# A nanobody against GrdX, residue by residue

The target was the GrdX protein from Aerococcaceae. Its binding site was a mostly helical surface where hydrophobic side chains lay among acidic ones, and the binder was a 124-residue nanobody (VHH) that met it with three loops, CDR1, CDR2 and CDR3. Every structure and every effect on binding described here was computed, not measured.

Target sequence: MEYLIVSNNAFVKAKYQSLQFVEGDFYQVLIVARDRIHRGWRLVSHPLPASIRMMYSPIRSIILAKEPHSSATLLIEQSIDSYLRTMGQRQPDYRNLADYQTIDFELLQACIADLTTNIE

Starting binder: QVQLVESGGGLVQAGGSLRLSCAASGFTRRVFVTAWFRRAPGKEREFVAAIFSASGNTYYTDSVKGRFTISRDHAKNTVSLQMNSLRPEDTAVYYCARALNPFGWREPEGYDYWGQGTRVTVSA

In silico complex, binder last:
């Protein structure tokens, strides 16, 4: 299974050579992930965090898997709409950037560990 | 049924060492982070050290960097805190805590499970 990480997190960039690094904030990560899904990728991880406080994070990492057949775009489009409704005109919370980078990185590591366990 | 049990506290002279242990049992959900907090007399609980379950990454409050080491033994389901070069200001009750999500991992409010604590007294 071919995987791709779409991320704006410098901690993730420092660890992974083969990623789609995104200039911009959380919203831009969603847009880049959506574009990839339209090009034959599928979501492995949910585009939005489970916690509303993490919606204010400027940092996001999303895992995609290569899906050469069809791609389901509904979840990513709904996620973008939900992000816009939740954030509106708000600015991401840059005051806590380092904590958000750490949390995002650790969440990504947990997801990758789950993928490795399932492959076995 | 979920339990965290600390051990290894005691009285030690300044400059000495102690090793705290936290034994975990009854956990059926993913735990993202295990941490040590401490409460000095008359103060609030403060973050000491954390280890993240998936990555194994460790993080420390500035005042203990280079002196304390958090580590994990998967086989024994324990997390330990090696405390070296102890100072009187390290005197506190030390608590082991676990969180089911990583948000707020530097704050006590981010943790779902707590042990009862083990007392560490560092004499001059």
């Amino acid at each position: 299974m071919e995987y791709l990480i779409v991320s704006n997190n410098a901690f993730v960039k420092a660890k992974y050579q083969s990623l789609q690094f995104v200039e911009g904030d959380f919203y831009q990560v969603l847009i880049v992930a959506r574009d990839r899904i339209h090009r034959g990728w599928r979501l492995v991880s949910h585009p939005l965090p489970a916690s509303i406080r993490m919606m204010y994070s400027p940092i996001r990492s999303i895992i995609l898997a290569k899906e050469p057949h069809s791609s389901a775009t509904l979840l990513i489009e709904q996620s973008i709409d939900s992000y816009l409704r939740t954030m509106g005109q708000r600015q991401p919370d840059y005051r806590n950037l380092a904590d958000y980078q750490t949390i995002d990185f650790e969440l990504l590591q947990a997801c990758i560990a789950d993928l490795t366990t399932n492959i076995e | 049924q979920v339990q965290l049990v600390e051990s290894g506290g005691g009285l030690v002279q300044a400059g000495g060492s102690l090793r705290l242990s936290c034994a975990a049992s009854g956990f059926t959900r993913r735990v993202f982070v295990t941490a040590w907090f401490r409460r000095a007399p008359g103060k609030e609980r403060e973050f000491v050290a954390a280890i993240f379950s998936a990555s194994g990454n460790t993080y420390y409050t500035d005042s203990v960097k280079g002196r304390f080491t958090i580590s994990r033994d998967h086989a024994k389901n324990t997390v330990s805190l090696q405390m070296n070069s102890l100072r009187p200001e390290d005197t506190a009750v030390y608590y082991c805590a676990r969180a089911l999500n990583p948000f707020g991992w530097r704050e006590p409010e981010g943790y779902d499970y707590w042990g009862q604590g083990t007392r560490v007294t560092v004499s001059a």

Numbering runs sequentially along each chain and follows no antibody scheme. At the start, the binder's CDR1 set F32 against target L107 and A110, and paired R30 with target D114. CDR2 gathered around target E106. CDR3 covered target M54, T102, I103 and L107, and paired R106 with target D99. Each mutant was made from the best binder so far, called the template, and compared with it.

## CDR3 and CDR2 along the helical face

Scoring P102->L suggested much poorer binding to the target. This CDR3 proline had rested on target I103 and L107, and with leucine the binder could not be placed reliably. Leucine suits such hydrophobic neighbours chemically, so the loss may have come from its longer reach or from removing the ring that restrains the backbone.

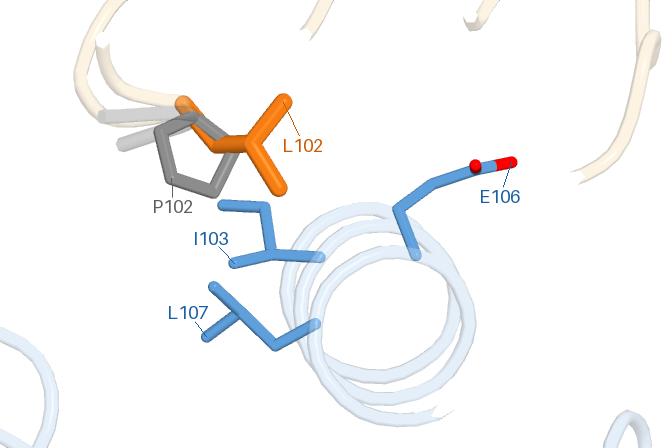
P102->L beside target I103, E106 and L107, with the old side chain in gray, the new one in orange and target residues in blue. Throughout, dashed lines are the polar contacts of just the one model drawn; the description keeps to bonds found in a majority of the models.

In the model, N57->D appeared to leave the binder worse at binding the target. The CDR2 asparagine had formed a hydrogen bond with target E106, whereas the mutant had no dependable pose. Aspartate has nearly the same shape but trades a hydrogen-bond donor for a negative charge, which the glutamate would probably repel.

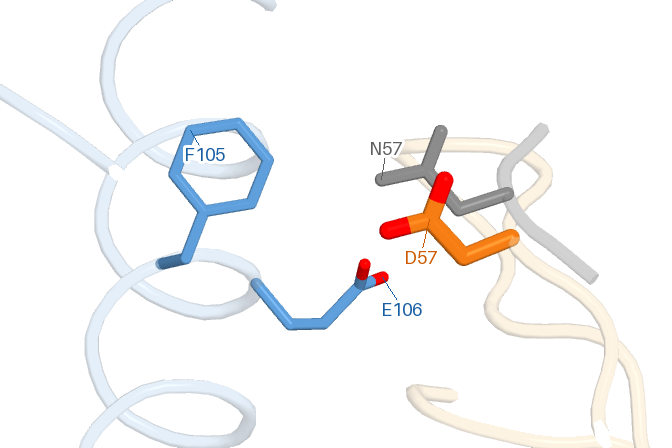
N57->D beside target F105 and E106.

Introducing S55->N sharply decreased the binder's predicted affinity. This serine, also in CDR2, had hydrogen-bonded to target E106 while lying against target Q109. The mutant's position was too uncertain to read contacts from. Asparagine can donate hydrogen bonds too, so its greater size or different geometry was the likelier difficulty.

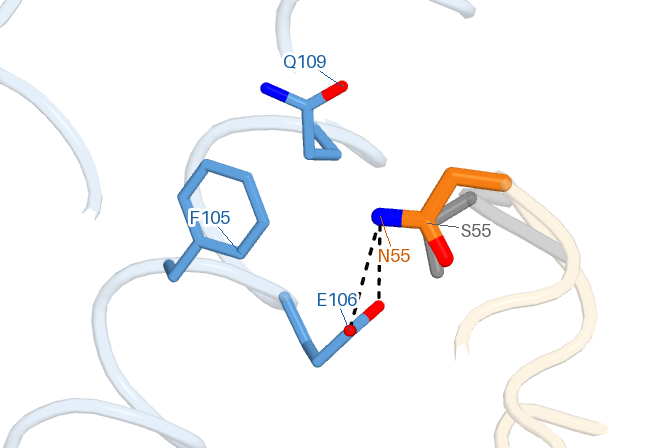
S55->N with target F105, E106 and Q109.

The binder bearing Y59->M was predicted to engage the target more tightly than the template did. The CDR2 tyrosine had touched target T102 and hydrogen-bonded to target E106; methionine lay against target D99 and T102. Its neighbours shifted as well. Binder F52 gained contact with target T102, binder R30 reached target A110, and the backbone of binder A54 formed a hydrogen bond to target E106. In exchange, A54 left target A110, S55 left target Q109, and N57 lost its bond to target E106.

A flexible, nonpolar side chain may have let the loop settle more comfortably against the helix, outweighing the polar contacts it gave up. This mutant became the template.

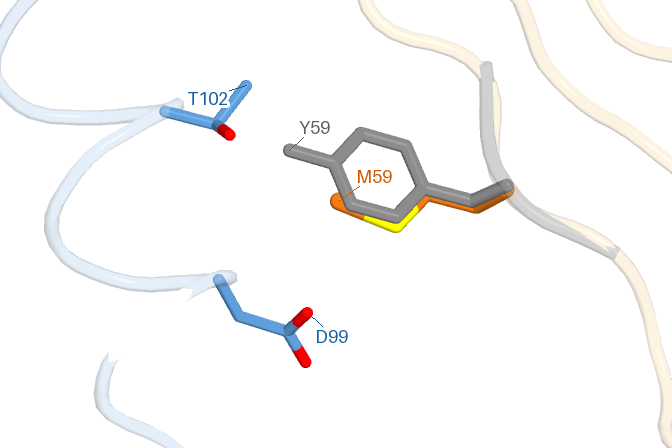
Y59->M with target D99 and T102, the old binder laid onto the new pose.

## CDR1 and CDR3 at the hydrophobic patch and its rim

Scoring F32->E pointed to far poorer binding. The CDR1 phenylalanine had covered target E106, L107 and A110, and no reliable complex emerged with glutamate. The mutation probably cost twice, removing a broad nonpolar surface and bringing a negative charge close to the target's own glutamate.

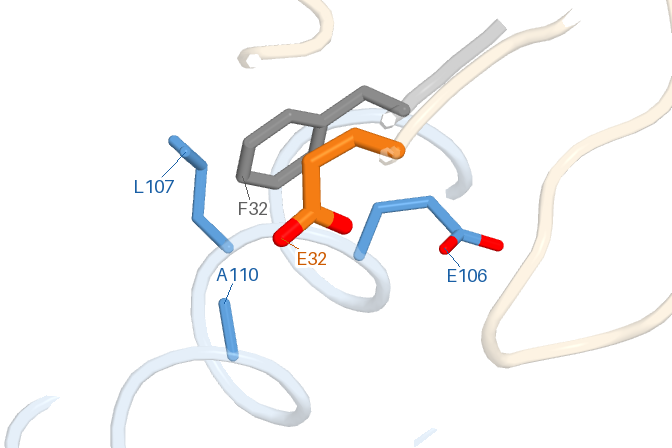
F32->E facing target E106, L107 and A110.

In the model, P102->W left the binder much worse at binding. Proline's contacts with target I103 and L107 gave way to an uncertain pose. Leucine and tryptophan both offered more hydrophobic surface and both fared badly, which suggested that proline's compact shape or its hold on the loop mattered more.

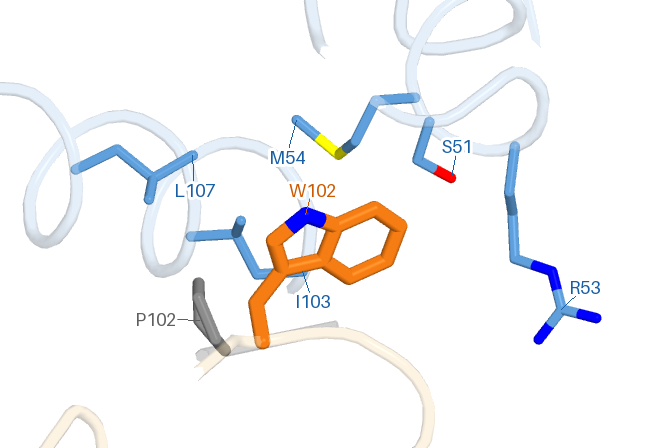
P102->W among target S51, R53, M54, I103 and L107.

Introducing F32->R greatly decreased the computed affinity. The ring's packing against target E106, L107 and A110 was replaced by no arrangement that could be trusted. Arginine might seem attractive near target E106 and D114, yet charges of both signs had now done poorly here. The position apparently needed to cover nonpolar surface, however acidic the surroundings.

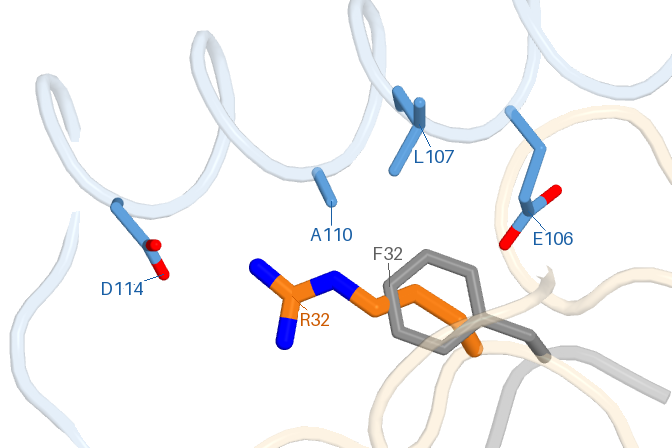
F32->R with target E106, L107, A110 and D114.

The binder bearing R106->T was expected to hold the target less tightly than the template. The CDR3 arginine had made a salt bridge with target D99. Threonine, short and neutral, found no lasting partner, and binder M59 also lost touch with D99. Here a positive charge seemed useful, probably because a long side chain delivered it to a particular acid.

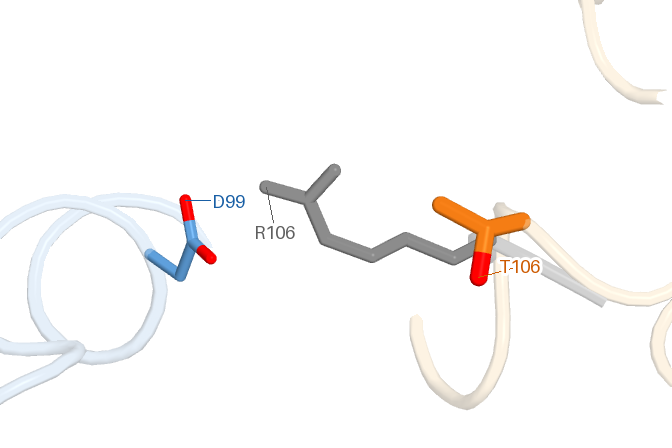
R106->T opposite target D99.

## CDR2 around target T102 and E106

Scoring F52->Y suggested much poorer binding. The binder's phenylalanine had lain against target T102 and E106, while the tyrosine mutant could not be docked with confidence. Tyrosine adds only a hydroxyl, so the ring's tip may have occupied a space with neither room nor a partner for a polar group.

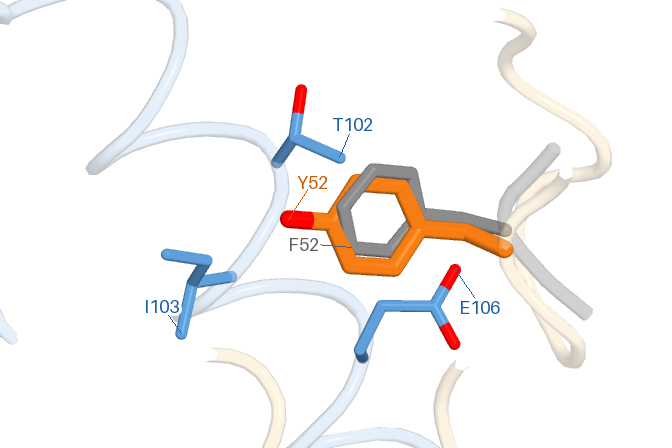
F52->Y beside target T102, I103 and E106.

In the model, F52->H also appeared to make binding far worse. No well-defined pose replaced the packing on target T102 and E106. Histidine keeps a flat aromatic ring but is smaller and more polar, implying that aromatic character alone was not enough.

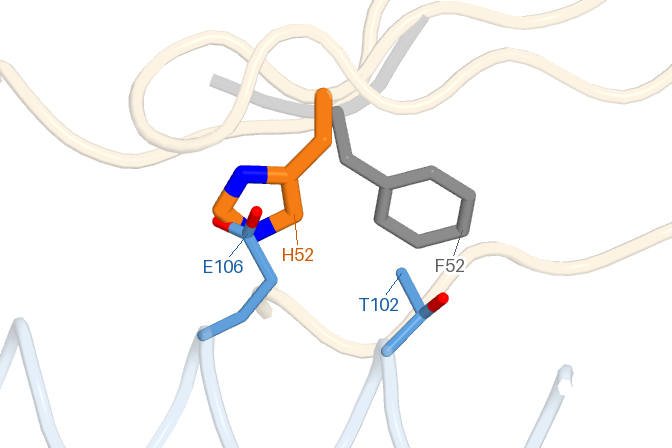
F52->H with target T102 and E106, the mutant laid onto the template's pose.

Introducing S53->A left the predicted affinity about the same. Serine had only grazed target E106, and alanine did likewise, so the hydroxyl seemed to add little to the interface. With no clear gain, the template kept its serine.

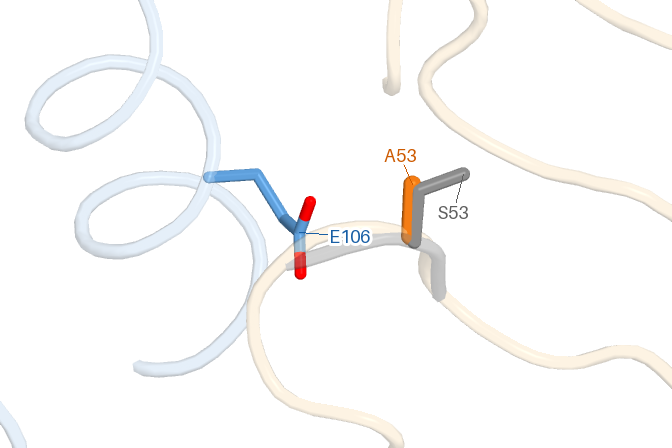
S53->A near target E106.

The binder bearing A54->R was modelled as engaging the target far less tightly than the template. Alanine had sat against target E106 and Q109, its backbone hydrogen-bonded to E106; with arginine, the placement became unreliable. A backbone bond requires the loop to come close, and a bulky side chain may have prevented that despite its complementary charge.

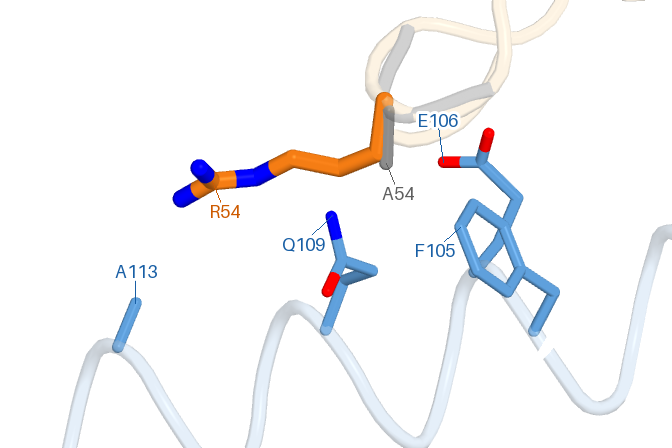
A54->R with target F105, E106, Q109 and A113.

Scoring N57->F indicated poorer binding. In this template, the binder's N57 both touched and hydrogen-bonded to target T102. Phenylalanine kept the touch and reached target F11, but the hydrogen bond disappeared, as did the contact between binder M59 and target D99. The added nonpolar contact apparently did not repay those losses.

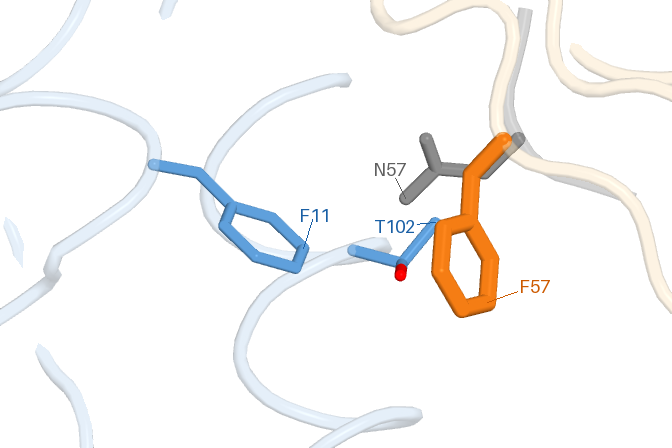
N57->F beside target F11 and T102.

In the model, F52->V left the binder much worse at binding. The contacts with target T102 and E106 gave way to an unresolved pose. Valine is hydrophobic but short and branched, and it probably could not span the surface that the ring had covered.

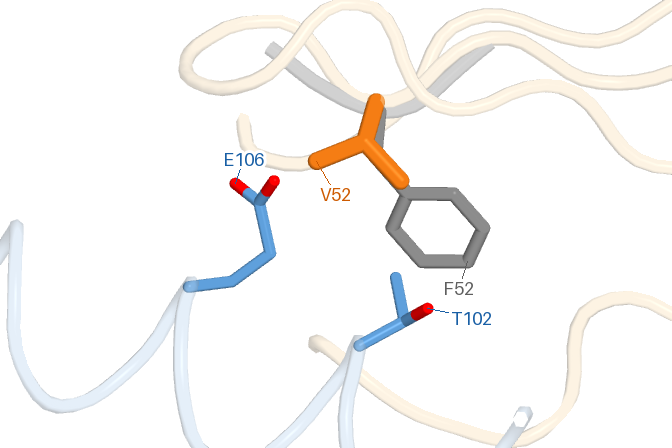
F52->V with target T102 and E106, the mutant superimposed on the template's pose.

Introducing F52->N steeply lowered the predicted affinity. Asparagine could in principle hydrogen-bond to target T102 or E106, the ring's former neighbours, but no credible complex appeared. Taken together, the mutations at this position suggested a need for phenylalanine's particular combination of size, flatness and nonpolar surface.

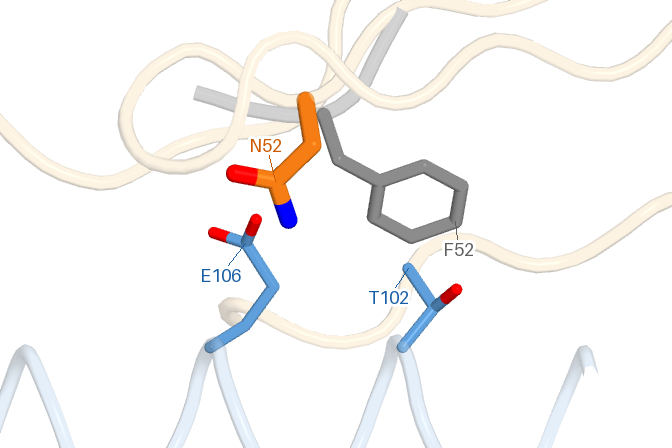
F52->N with target T102 and E106, the mutant placed in the template's pose.

The binder bearing N57->G was predicted to bind far more weakly than the template. Glycine removed the side chain that had met target T102, and the binder's position became uncertain. It also frees the backbone, so a looser CDR2 may have compounded the lost contact.

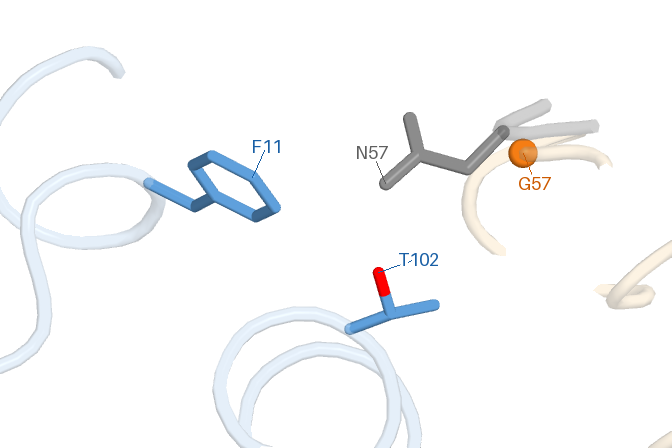
N57->G near target F11 and T102.

## The loops over target D99 to I103

Scoring W105->F suggested much better binding to the target. In the template, this CDR3 tryptophan had leaned on target D99. Phenylalanine kept that contact and also reached target I103. Meanwhile, binder M59 moved from target D99 to A98, and binder A54 stopped packing against target E106 while keeping its backbone hydrogen bond. The smaller, wholly nonpolar ring may have fitted more snugly beside the isoleucine, although these modest shifts did not fully explain so large a gain. The mutant, still carrying M59, became the template.

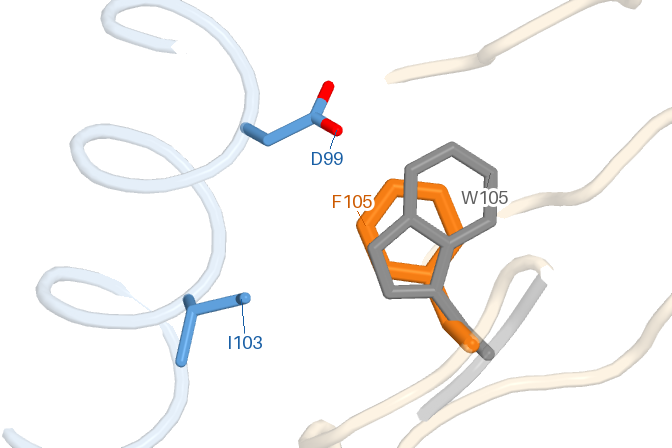
W105->F beside target D99 and I103.

In the model, N57->P appeared to make the binder worse at binding. Where asparagine had packed against and hydrogen-bonded to target T102, proline hardly reached it. Aspartate, phenylalanine, glycine and proline all lack asparagine's side-chain amide, and their shared decline was consistent with a role for that neutral hydrogen-bonding group.

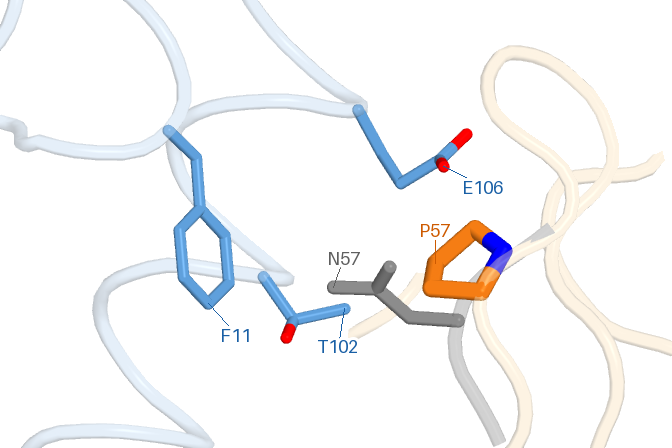
N57->P with target F11, T102 and E106.

## The whole interface

The best design carried Y59->M/W105->F. It was predicted to bind far better than the starting nanobody, and its interface was modelled with confidence.

Final binder: QVQLVESGGGLVQAGGSLRLSCAASGFTRRVFVTAWFRRAPGKEREFVAAIFSASGNTMYTDSVKGRFTISRDHAKNTVSLQMNSLRPEDTAVYYCARALNPFGFREPEGYDYWGQGTRVTVSA

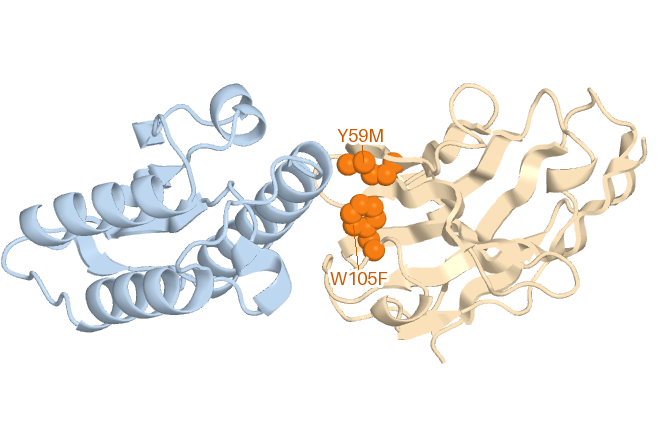
The final complex, with the target in pale blue, the binder in pale orange and the side chains from Y59->M/W105->F as orange spheres.

The predictions favored a closely fitted nonpolar core, with binder F32 over target L107 and A110, binder F52 against target T102 and E106, and binder P102 on target I103 and L107. Binder F103, which was never mutated, extended this core to target S51 and M54. Both gains came from trading a large aromatic bearing a polar group for a smaller, nonpolar side chain: methionine at binder position 59, over target A98 and T102, and phenylalanine at 105, over target D99 and I103.

Around the core, the predictions favored small residues at binder positions 54 and 55, hydrogen-bonded to target E106, along with asparagine at 57 for target T102 and arginine at 106 for target D99. Binder position 53 accepted serine or alanine. Salt bridges from binder R30 to target D114 and from binder E107 to target R53 appeared in the final model, but their contributions went untested.

The changes to avoid in the binder, by these predictions, were charge at 32, bulk at 54, 55 or 102, loss of the amide at 57 or the arginine at 106, and even conservative replacement of F52.